# A nanobody against a Paenibacillaceae PilZ domain protein

The surface this nanobody covers, on a PilZ domain-containing protein from Paenibacillaceae, is a stretch of beta strands and neighboring loops, with hydrophobic side chains set among polar and charged ones. Every binding verdict here is computed from a predicted structure, and nothing is measured.

Target sequence: MINTRRTEPFRYSLNPPIAASLEIVSIDGQALPLKPAQIELIDISKSGCRVRTELNLHASSHVIRVLLHVRLSDENRTFSGEIRWQRELEPPNHHYGLHLELNDEEKEALNVELRGMAASRRIIVK

Starting nanobody: QVQLQESGGGLVQAGSSLRLACAATGSISSNAVFGWYRQAPGKQRGMVAIITSGGRAIYADSVKGRFTISRDNAKNTVYLQMNSLKPEDTATYYCHARNYIRLSEVYEFIDYWGQGTQVTVSS

In silico complex, binder last:
């Protein structure tokens, strides 16, 4: 029997949202000396996440590469990634979809951590 | 407290290669990000490459495909392999480490810089 309704990827809602830091490394290939922003992590999967902040990055017009610093359960993690989209969902907040750059081993480690959090009822699978 | 010591700079001809090394000592956080930055006379210091604790690298466009950053966690050393060097790569190269410290629900960061090593590429 093939279960097609959850083929890829599971996405976990974080309730409450988890405090994290978003560091902009480059915009359109230009390295910029920007301070990391304090942001909230709203949901996450092994390949991406959604974050919320009042900071407007104008991401629809730019290629923005980032580092995401977060503690999901018991250790601090740093993910590299790229902003894929921006939406204004809860003014004055902006939501950003991030692609996370993970190899297969890193994806599995993240997936194991997220499943453990869901099993302990710390987060919700959607 | 973190101390960074660069080595491997020098004077080379265009098209040559150099390998920079940065030895780190002290209290390095598990999520520390290391990098190489450079500053030419009259210019602001700019990012060349950074590498996460997981080994993911991000490069400035001007060095992509020519430079490779790496780290050896056993030696607490970060390297920059610089190939196909151009006169435009002439600069003082600085090793950088950023420690991230979580204070309650806020991340703070502390920057550490090396003294710099000169790279000069003649035409």
């Amino acid at each position: 029997m093939i279960n097609t309704r959850r083929t890829e990827p599971f996405r976990y809602s974080l309730n409450p949202p988890i405090a994290a830091s978003l560091e902009i490394v480059s915009i359109d290939g230009q390295a910029l000396p920007l301070k990391p922003a304090q942001i909230e992590l709203i949901d996450i999967s092994k390949s991406g996440c959604r974050v919320r902040t009042e900071l407007n990055l104008h991401a629809s017009s730019h290629v923005i590469r980032v580092l995401l610093h977060v503690r999901l359960s018991d250790e601090n993690r740093t993910f590299s990634g790229e902003i894929r989209w921006q939406r204004e969902l809860e003014p004055p907040n902006h939501h950003y979809g991030l692609h996370l750059e993970l190899n297969d081993e890193e994806k599995e480690a993240l997936n194991v951590e997220l499943r453990g959090m869901a099993a302990s009822r710390r987060i919700i699978v959607k | 407290q973190v101390q960074l010591q660069e080595s491997g700079g020098g004077l080379v001809q265009a098209g040559s290669s150099l390998r920079l090394a940065c030895a780190a000592t002290g209290s390095i956080s598990s999520n520390a990000v290391f990098g190489w930055y450079r500053q030419a006379p009259g210019k602001q210091r700019g990012m060349v490459a950074i590498i996460t604790s997981g080994g993911r690298a991000i490069y400035a466009d001007s060095v992509k495909g020519r430079f490779t950053i790496s780290r050896d966690n056993a030696k607490n050393t970060v390297y920059l392999q610089m190939n196909s060097l151009k006169p435009e790569d002439t600069a003082t190269y600085y090793c950088h480490a950023r420690n991230y410290i979580r204070l309650s629900e806020v991340y703070e960061f502390i920057d550490y810089w090396g003294q710099g090593t000169q790279v000069t590429v003649s035409s």

Numbering runs sequentially along each chain and follows no antibody scheme. At the start, the binder's CDR1 meets target L67 and N76, while CDR2 reaches from target V25 to E106. CDR3 lies across target E23, P36 and H69. Each candidate is made from the running best, initially the starting nanobody, and is compared with it. All replacements are in the binder.

## 1. R56W and R98P

With R56W in CDR2 and R98P in CDR3, the nanobody is predicted to bind worse. In the starting design, R56 forms a salt bridge with target E106 and hydrogen-bonds to the target E101 backbone, while R98 pairs with target E23. Neither new residue is charged, and proline also constrains the backbone. The candidate has no reliable modelled pose, and either replacement could be responsible.

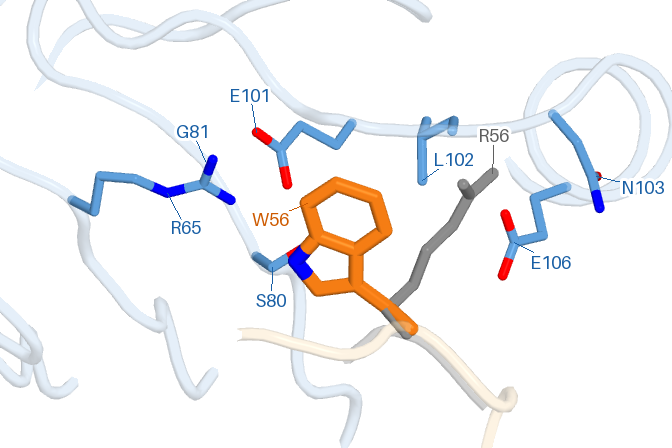
R56W laid onto the earlier pose near target E101, N103 and E106, with the old side chain gray, the new one orange and target residues blue. Here and below, any dashes link polar atoms that lie close in one sampled model; only those that persist from model to model count as bonds in the text.

## 2. V33F and Y107L

Combining V33F in CDR1 with Y107L in CDR3 is expected to reduce affinity. V33 rests against target L67. Y107 lies along target A20, S21, H69 and V70, hydrogen-bonding to N76 and the R71 backbone. Phenylalanine may crowd the first site, and leucine lacks the ring and hydroxyl used at the second, but the modelled complex is too uncertain to show either effect.

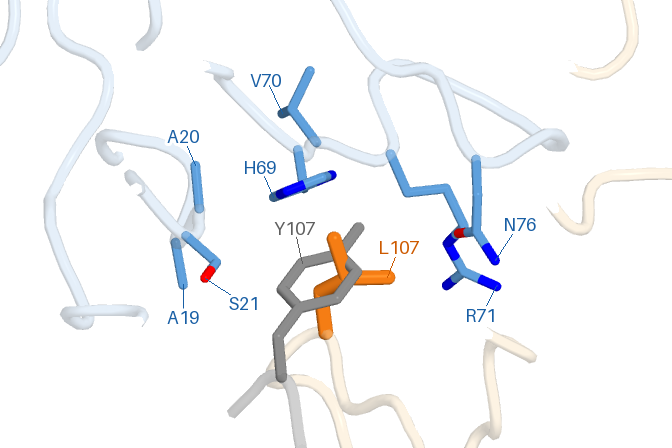
Y107L beside target A20, S21, H69, V70, R71 and N76.

## 3. Y100K and F109Y

The CDR3 replacements Y100K and F109Y give a poorer predicted binder. Y100 sits against target H69 and hydrogen-bonds to it and to E23, while F109 touches target K35 and P36. Lysine could in principle pair with E23, but it gives up a flat aromatic face, and tyrosine adds a hydroxyl to a largely nonpolar contact. No dependable pose emerges to separate these possibilities.

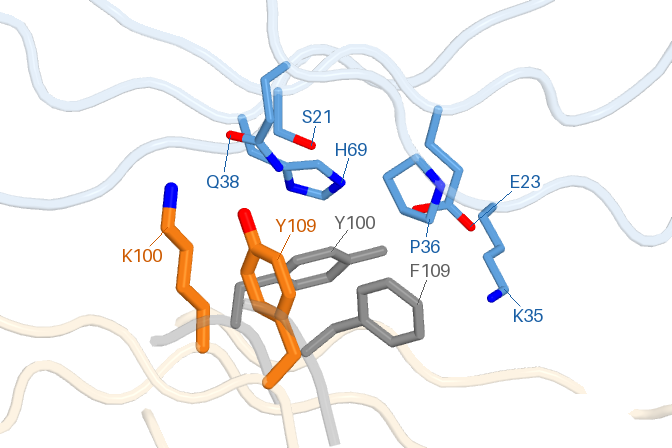
F109Y and Y100K laid onto the earlier pose, near target E23, K35, P36 and H69.

## 4. Y100W and E105T

Predicted affinity is much higher with Y100W and E105T, both in CDR3. W100 gives up the tyrosine's hydrogen bond to target E23, keeps one to H69 and adds one to T78. Its larger ring also reaches target V70, R71, N76 and R77, whereas position 105 only grazes the target before and after.

Elsewhere, binder V33 gains contact with target T78 and binder I58 with target R65, while binder R56 loses its salt bridge to target E106. The tryptophan's broad contact is a plausible source of the gain, although this pair does not isolate it. Both replacements enter the running best.

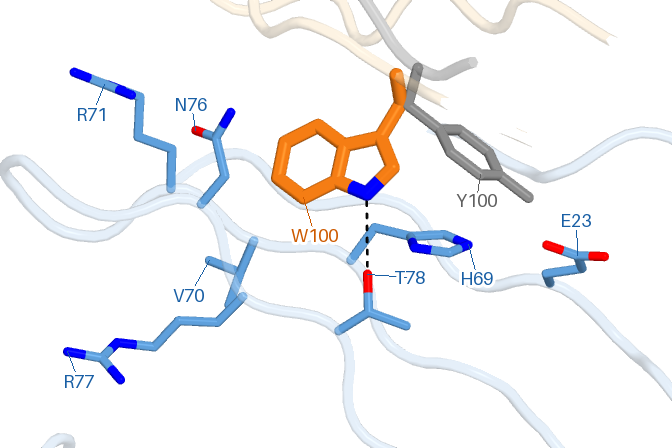
Y100W among target E23, H69, V70, R71, N76, R77 and T78.

## 5. G54D and T105I

G54D in CDR2, together with T105I in CDR3, is expected to hurt badly. The G54 backbone hydrogen-bonds to target N103, while T105 just brushes target A19 and Q38. Aspartate adds a side chain at a close backbone contact and may bring negative charge near target E106. With no trustworthy pose and a second replacement present, that remains an inference.

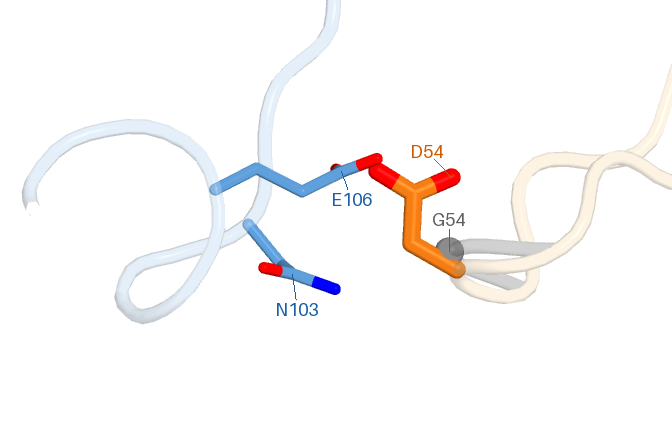
G54D laid onto the earlier pose, next to target N103 and E106.

## 6. N31H and R98S

The candidate carrying N31H in CDR1 and R98S in CDR3 is predicted to bind far worse. N31 touches target N76, and R98 bridges to target E23 while lying against P36. Histidine adds bulk, and serine has neither the reach nor the charge of arginine. The binder cannot be placed with confidence, and the loss cannot be assigned to one replacement.

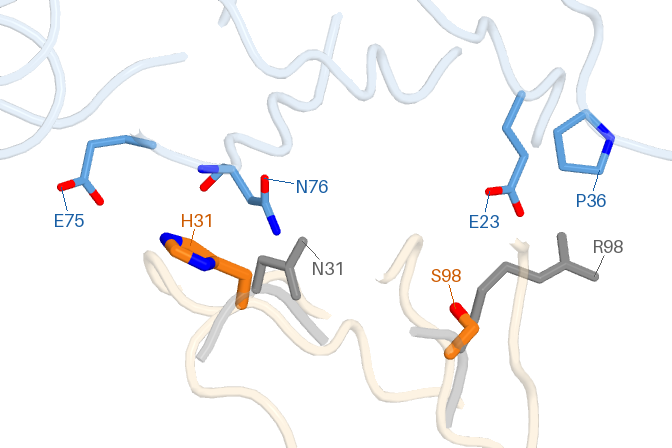
N31H and R98S laid onto the earlier pose, near target E23, P36, E75 and N76.

## 7. R98K

On its own, R98K makes a much poorer predicted binder. Lysine keeps the positive charge facing target E23, yet the model no longer settles on a reliable complex. Charge alone therefore seems insufficient. Arginine's longer reach and flat guanidinium group may be what let it pair with E23 while also touching target P36.

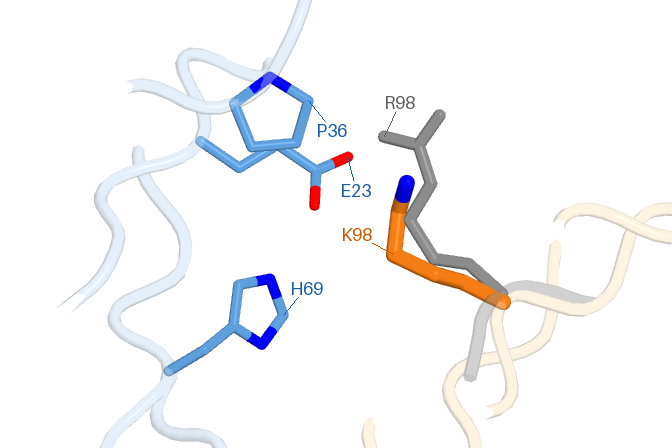
R98K laid onto the earlier pose, beside target E23, P36 and H69.

## 8. R98L and V106S

Predicted affinity falls sharply with R98L and V106S in CDR3. Leucine might keep some contact with target P36 but cannot form a salt bridge with E23, and V106 only skims target Q38 to begin with. The new pose is uncertain. Serine may contribute, but the result fits the other replacements of R98.

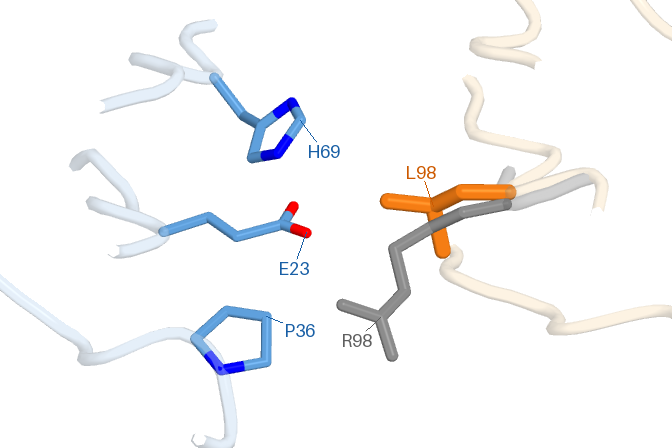
R98L laid onto the earlier pose, with target E23, P36 and H69.

## 9. N31G

The CDR1 replacement N31G is expected to enhance affinity. The asparagine's contact with target N76 gives way to a hydrogen bond from the glycine backbone to target T78. Binder S30 now bonds to the backbone of target N76, and the W100 backbone also bonds to that residue, although binder D61 loses a backbone bond with target G29. Removing the side chain probably lets CDR1 settle closer. G31 joins the running best.

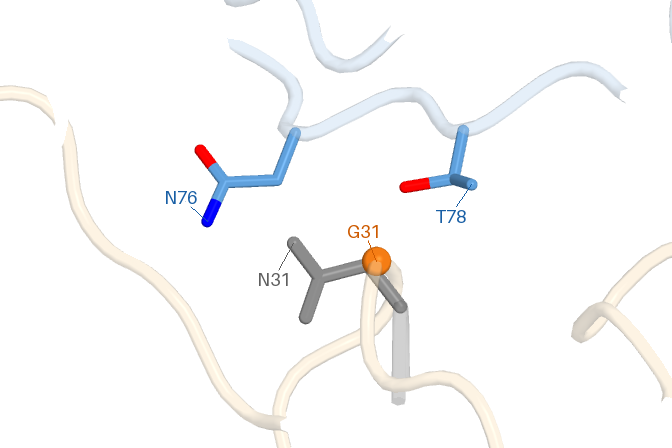
N31G next to target N76 and T78.

## 10. Y107E

With Y107E in CDR3, the nanobody is predicted to bind much worse. In the running best, the tyrosine spreads over target A19, A20, S21, H69 and V70 and hydrogen-bonds to the A19 and R71 backbones. Glutamate yields no credible pose. Like the earlier leucine, it lacks the ring and hydroxyl, and it would also put a charge against a largely uncharged patch.

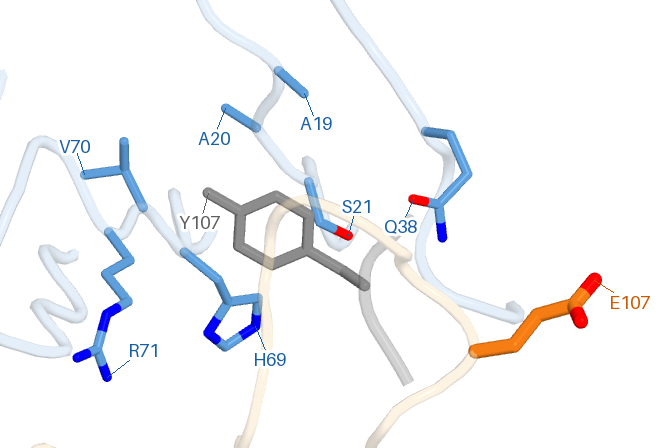
Y107E laid onto the earlier pose, among target A19, A20, S21, H69, V70 and R71.

## 11. I58N and I101F

Together, I58N in CDR2 and I101F in CDR3 produce a better predicted binder. I58 touches target V25 and R65; the asparagine keeps the V25 contact and hydrogen-bonds to R65 and S80. An amide appears well suited to this boundary between nonpolar and polar surface. Position 101 makes only glancing contact with target N76 in either form.

Binder R56 also gains a salt bridge to target E101 and contact with S80, and framework M47 reaches target V25. The contacts point toward N58, without isolating it, and both replacements are carried forward.

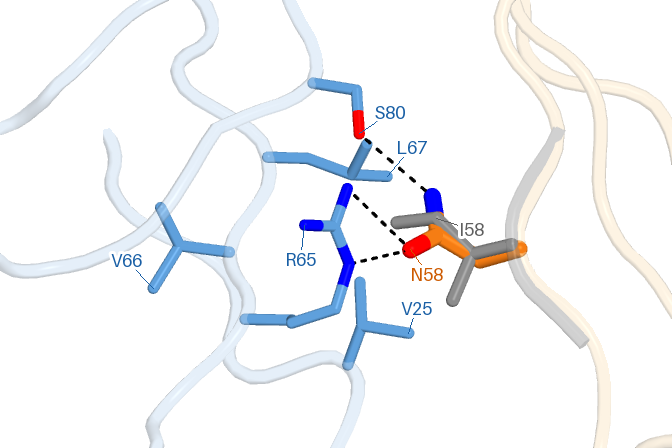
I58N beside target V25, R65, L67 and S80.

## 12. W100F

W100F in CDR3 is expected to reduce affinity greatly. Phenylalanine still touches target H69 and N76, but the hydrogen bonds to H69, T78 and N76 disappear, along with contact with V70 and R77. Binder R56 also loses its bridge to target E101. Aromatic character alone appears inadequate here, where tryptophan offers both a wider surface and a ring NH.

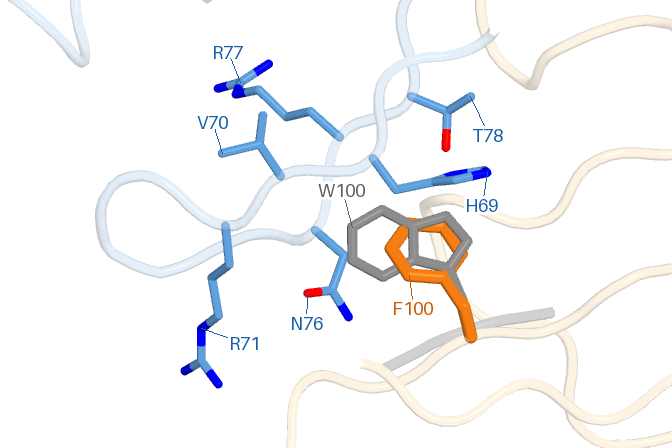
W100F among target H69, V70, N76, R77 and T78.

## 13. R56Q and F109W

Predicted affinity is essentially unchanged by R56Q in CDR2 with F109W in CDR3. Glutamine stays against target S80 and E101 but forms no salt bridge. Tryptophan keeps the contact with target P36 and exchanges S21 and H69 for K35. Both replacements may be tolerated, or their effects may cancel. The running best retains R56 and F109.

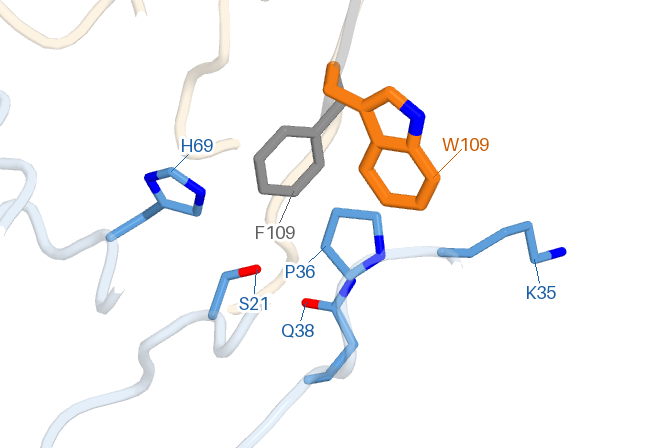
F109W near target S21, K35, P36 and H69.

## 14. N58S and F109M

Pairing N58S in CDR2 with F109M in CDR3 is expected to hurt. Serine, apparently too short, loses the hydrogen bonds to target R65 and S80 and hardly reaches V25. Methionine keeps contact with target P36 and H69 but not S21. The bridge from binder R56 to target E101 also disappears. Either replacement could account for the decline, and neither is kept.

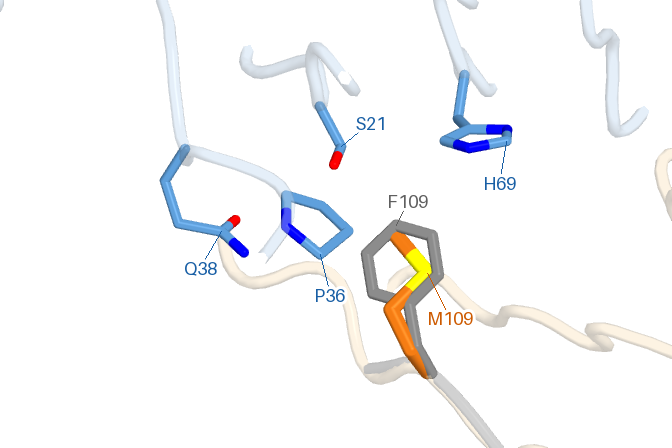
F109M near target S21, P36 and H69.

## 15. G54N

The CDR2 replacement G54N leaves a poorer predicted binder. Asparagine touches and hydrogen-bonds to target E106, but the backbone bond to target N103 is gone. Binder R56 switches its salt bridge from target E101 to E106, and binder M47 loses target V25. A side chain here may shift CDR2 at a cost the new bond does not repay, which would also fit the aspartate result.

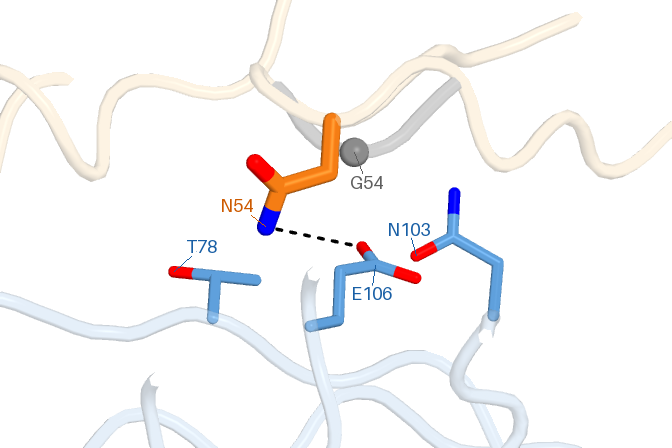
G54N beside target T78, N103 and E106.

## What the target wants from a binder

The best design overall is candidate 11, carrying N31G, I58N, Y100W, I101F and E105T. It has a confidently modelled interface and is predicted to bind far better than the starting nanobody.

Final nanobody: QVQLQESGGGLVQAGSSLRLACAATGSISSGAVFGWYRQAPGKQRGMVAIITSGGRANYADSVKGRFTISRDNAKNTVYLQMNSLKPEDTATYYCHARNWFRLSTVYEFIDYWGQGTQVTVSS

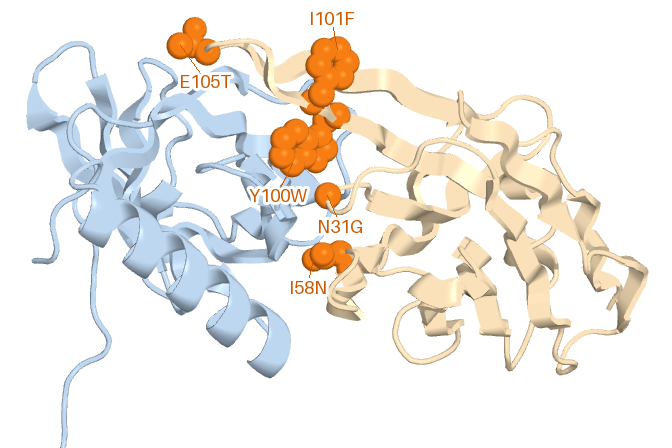
The whole final complex, with the target pale blue, the binder pale orange and side chains that differ from the start as orange spheres.

The predictions favor an interface carried by three CDR3 residues. Arginine at 98 pairs with target E23. Tryptophan at 100 spans target H69 and N76 through T78, and tyrosine at 107 covers target A19 through S21 while bonding to the backbone. Both aromatics combine a broad ring with a hydrogen-bonding group.

Around them, the predictions favor glycine at binder positions 31 and 54, where the backbone itself meets target T78 and N103. Asparagine at 58 appears to suit target R65 and S80, though it is only tested alongside other replacements. Binder V33, M47 and I50 supply hydrophobic contact around target V25 and L67. Binder positions 56 and 109 may allow some latitude, and the separate value of F101 and T105 is unresolved.

The predictions argue against even conservative replacements of R98 or W100, an acid in place of Y107, and side chains at binder position 54.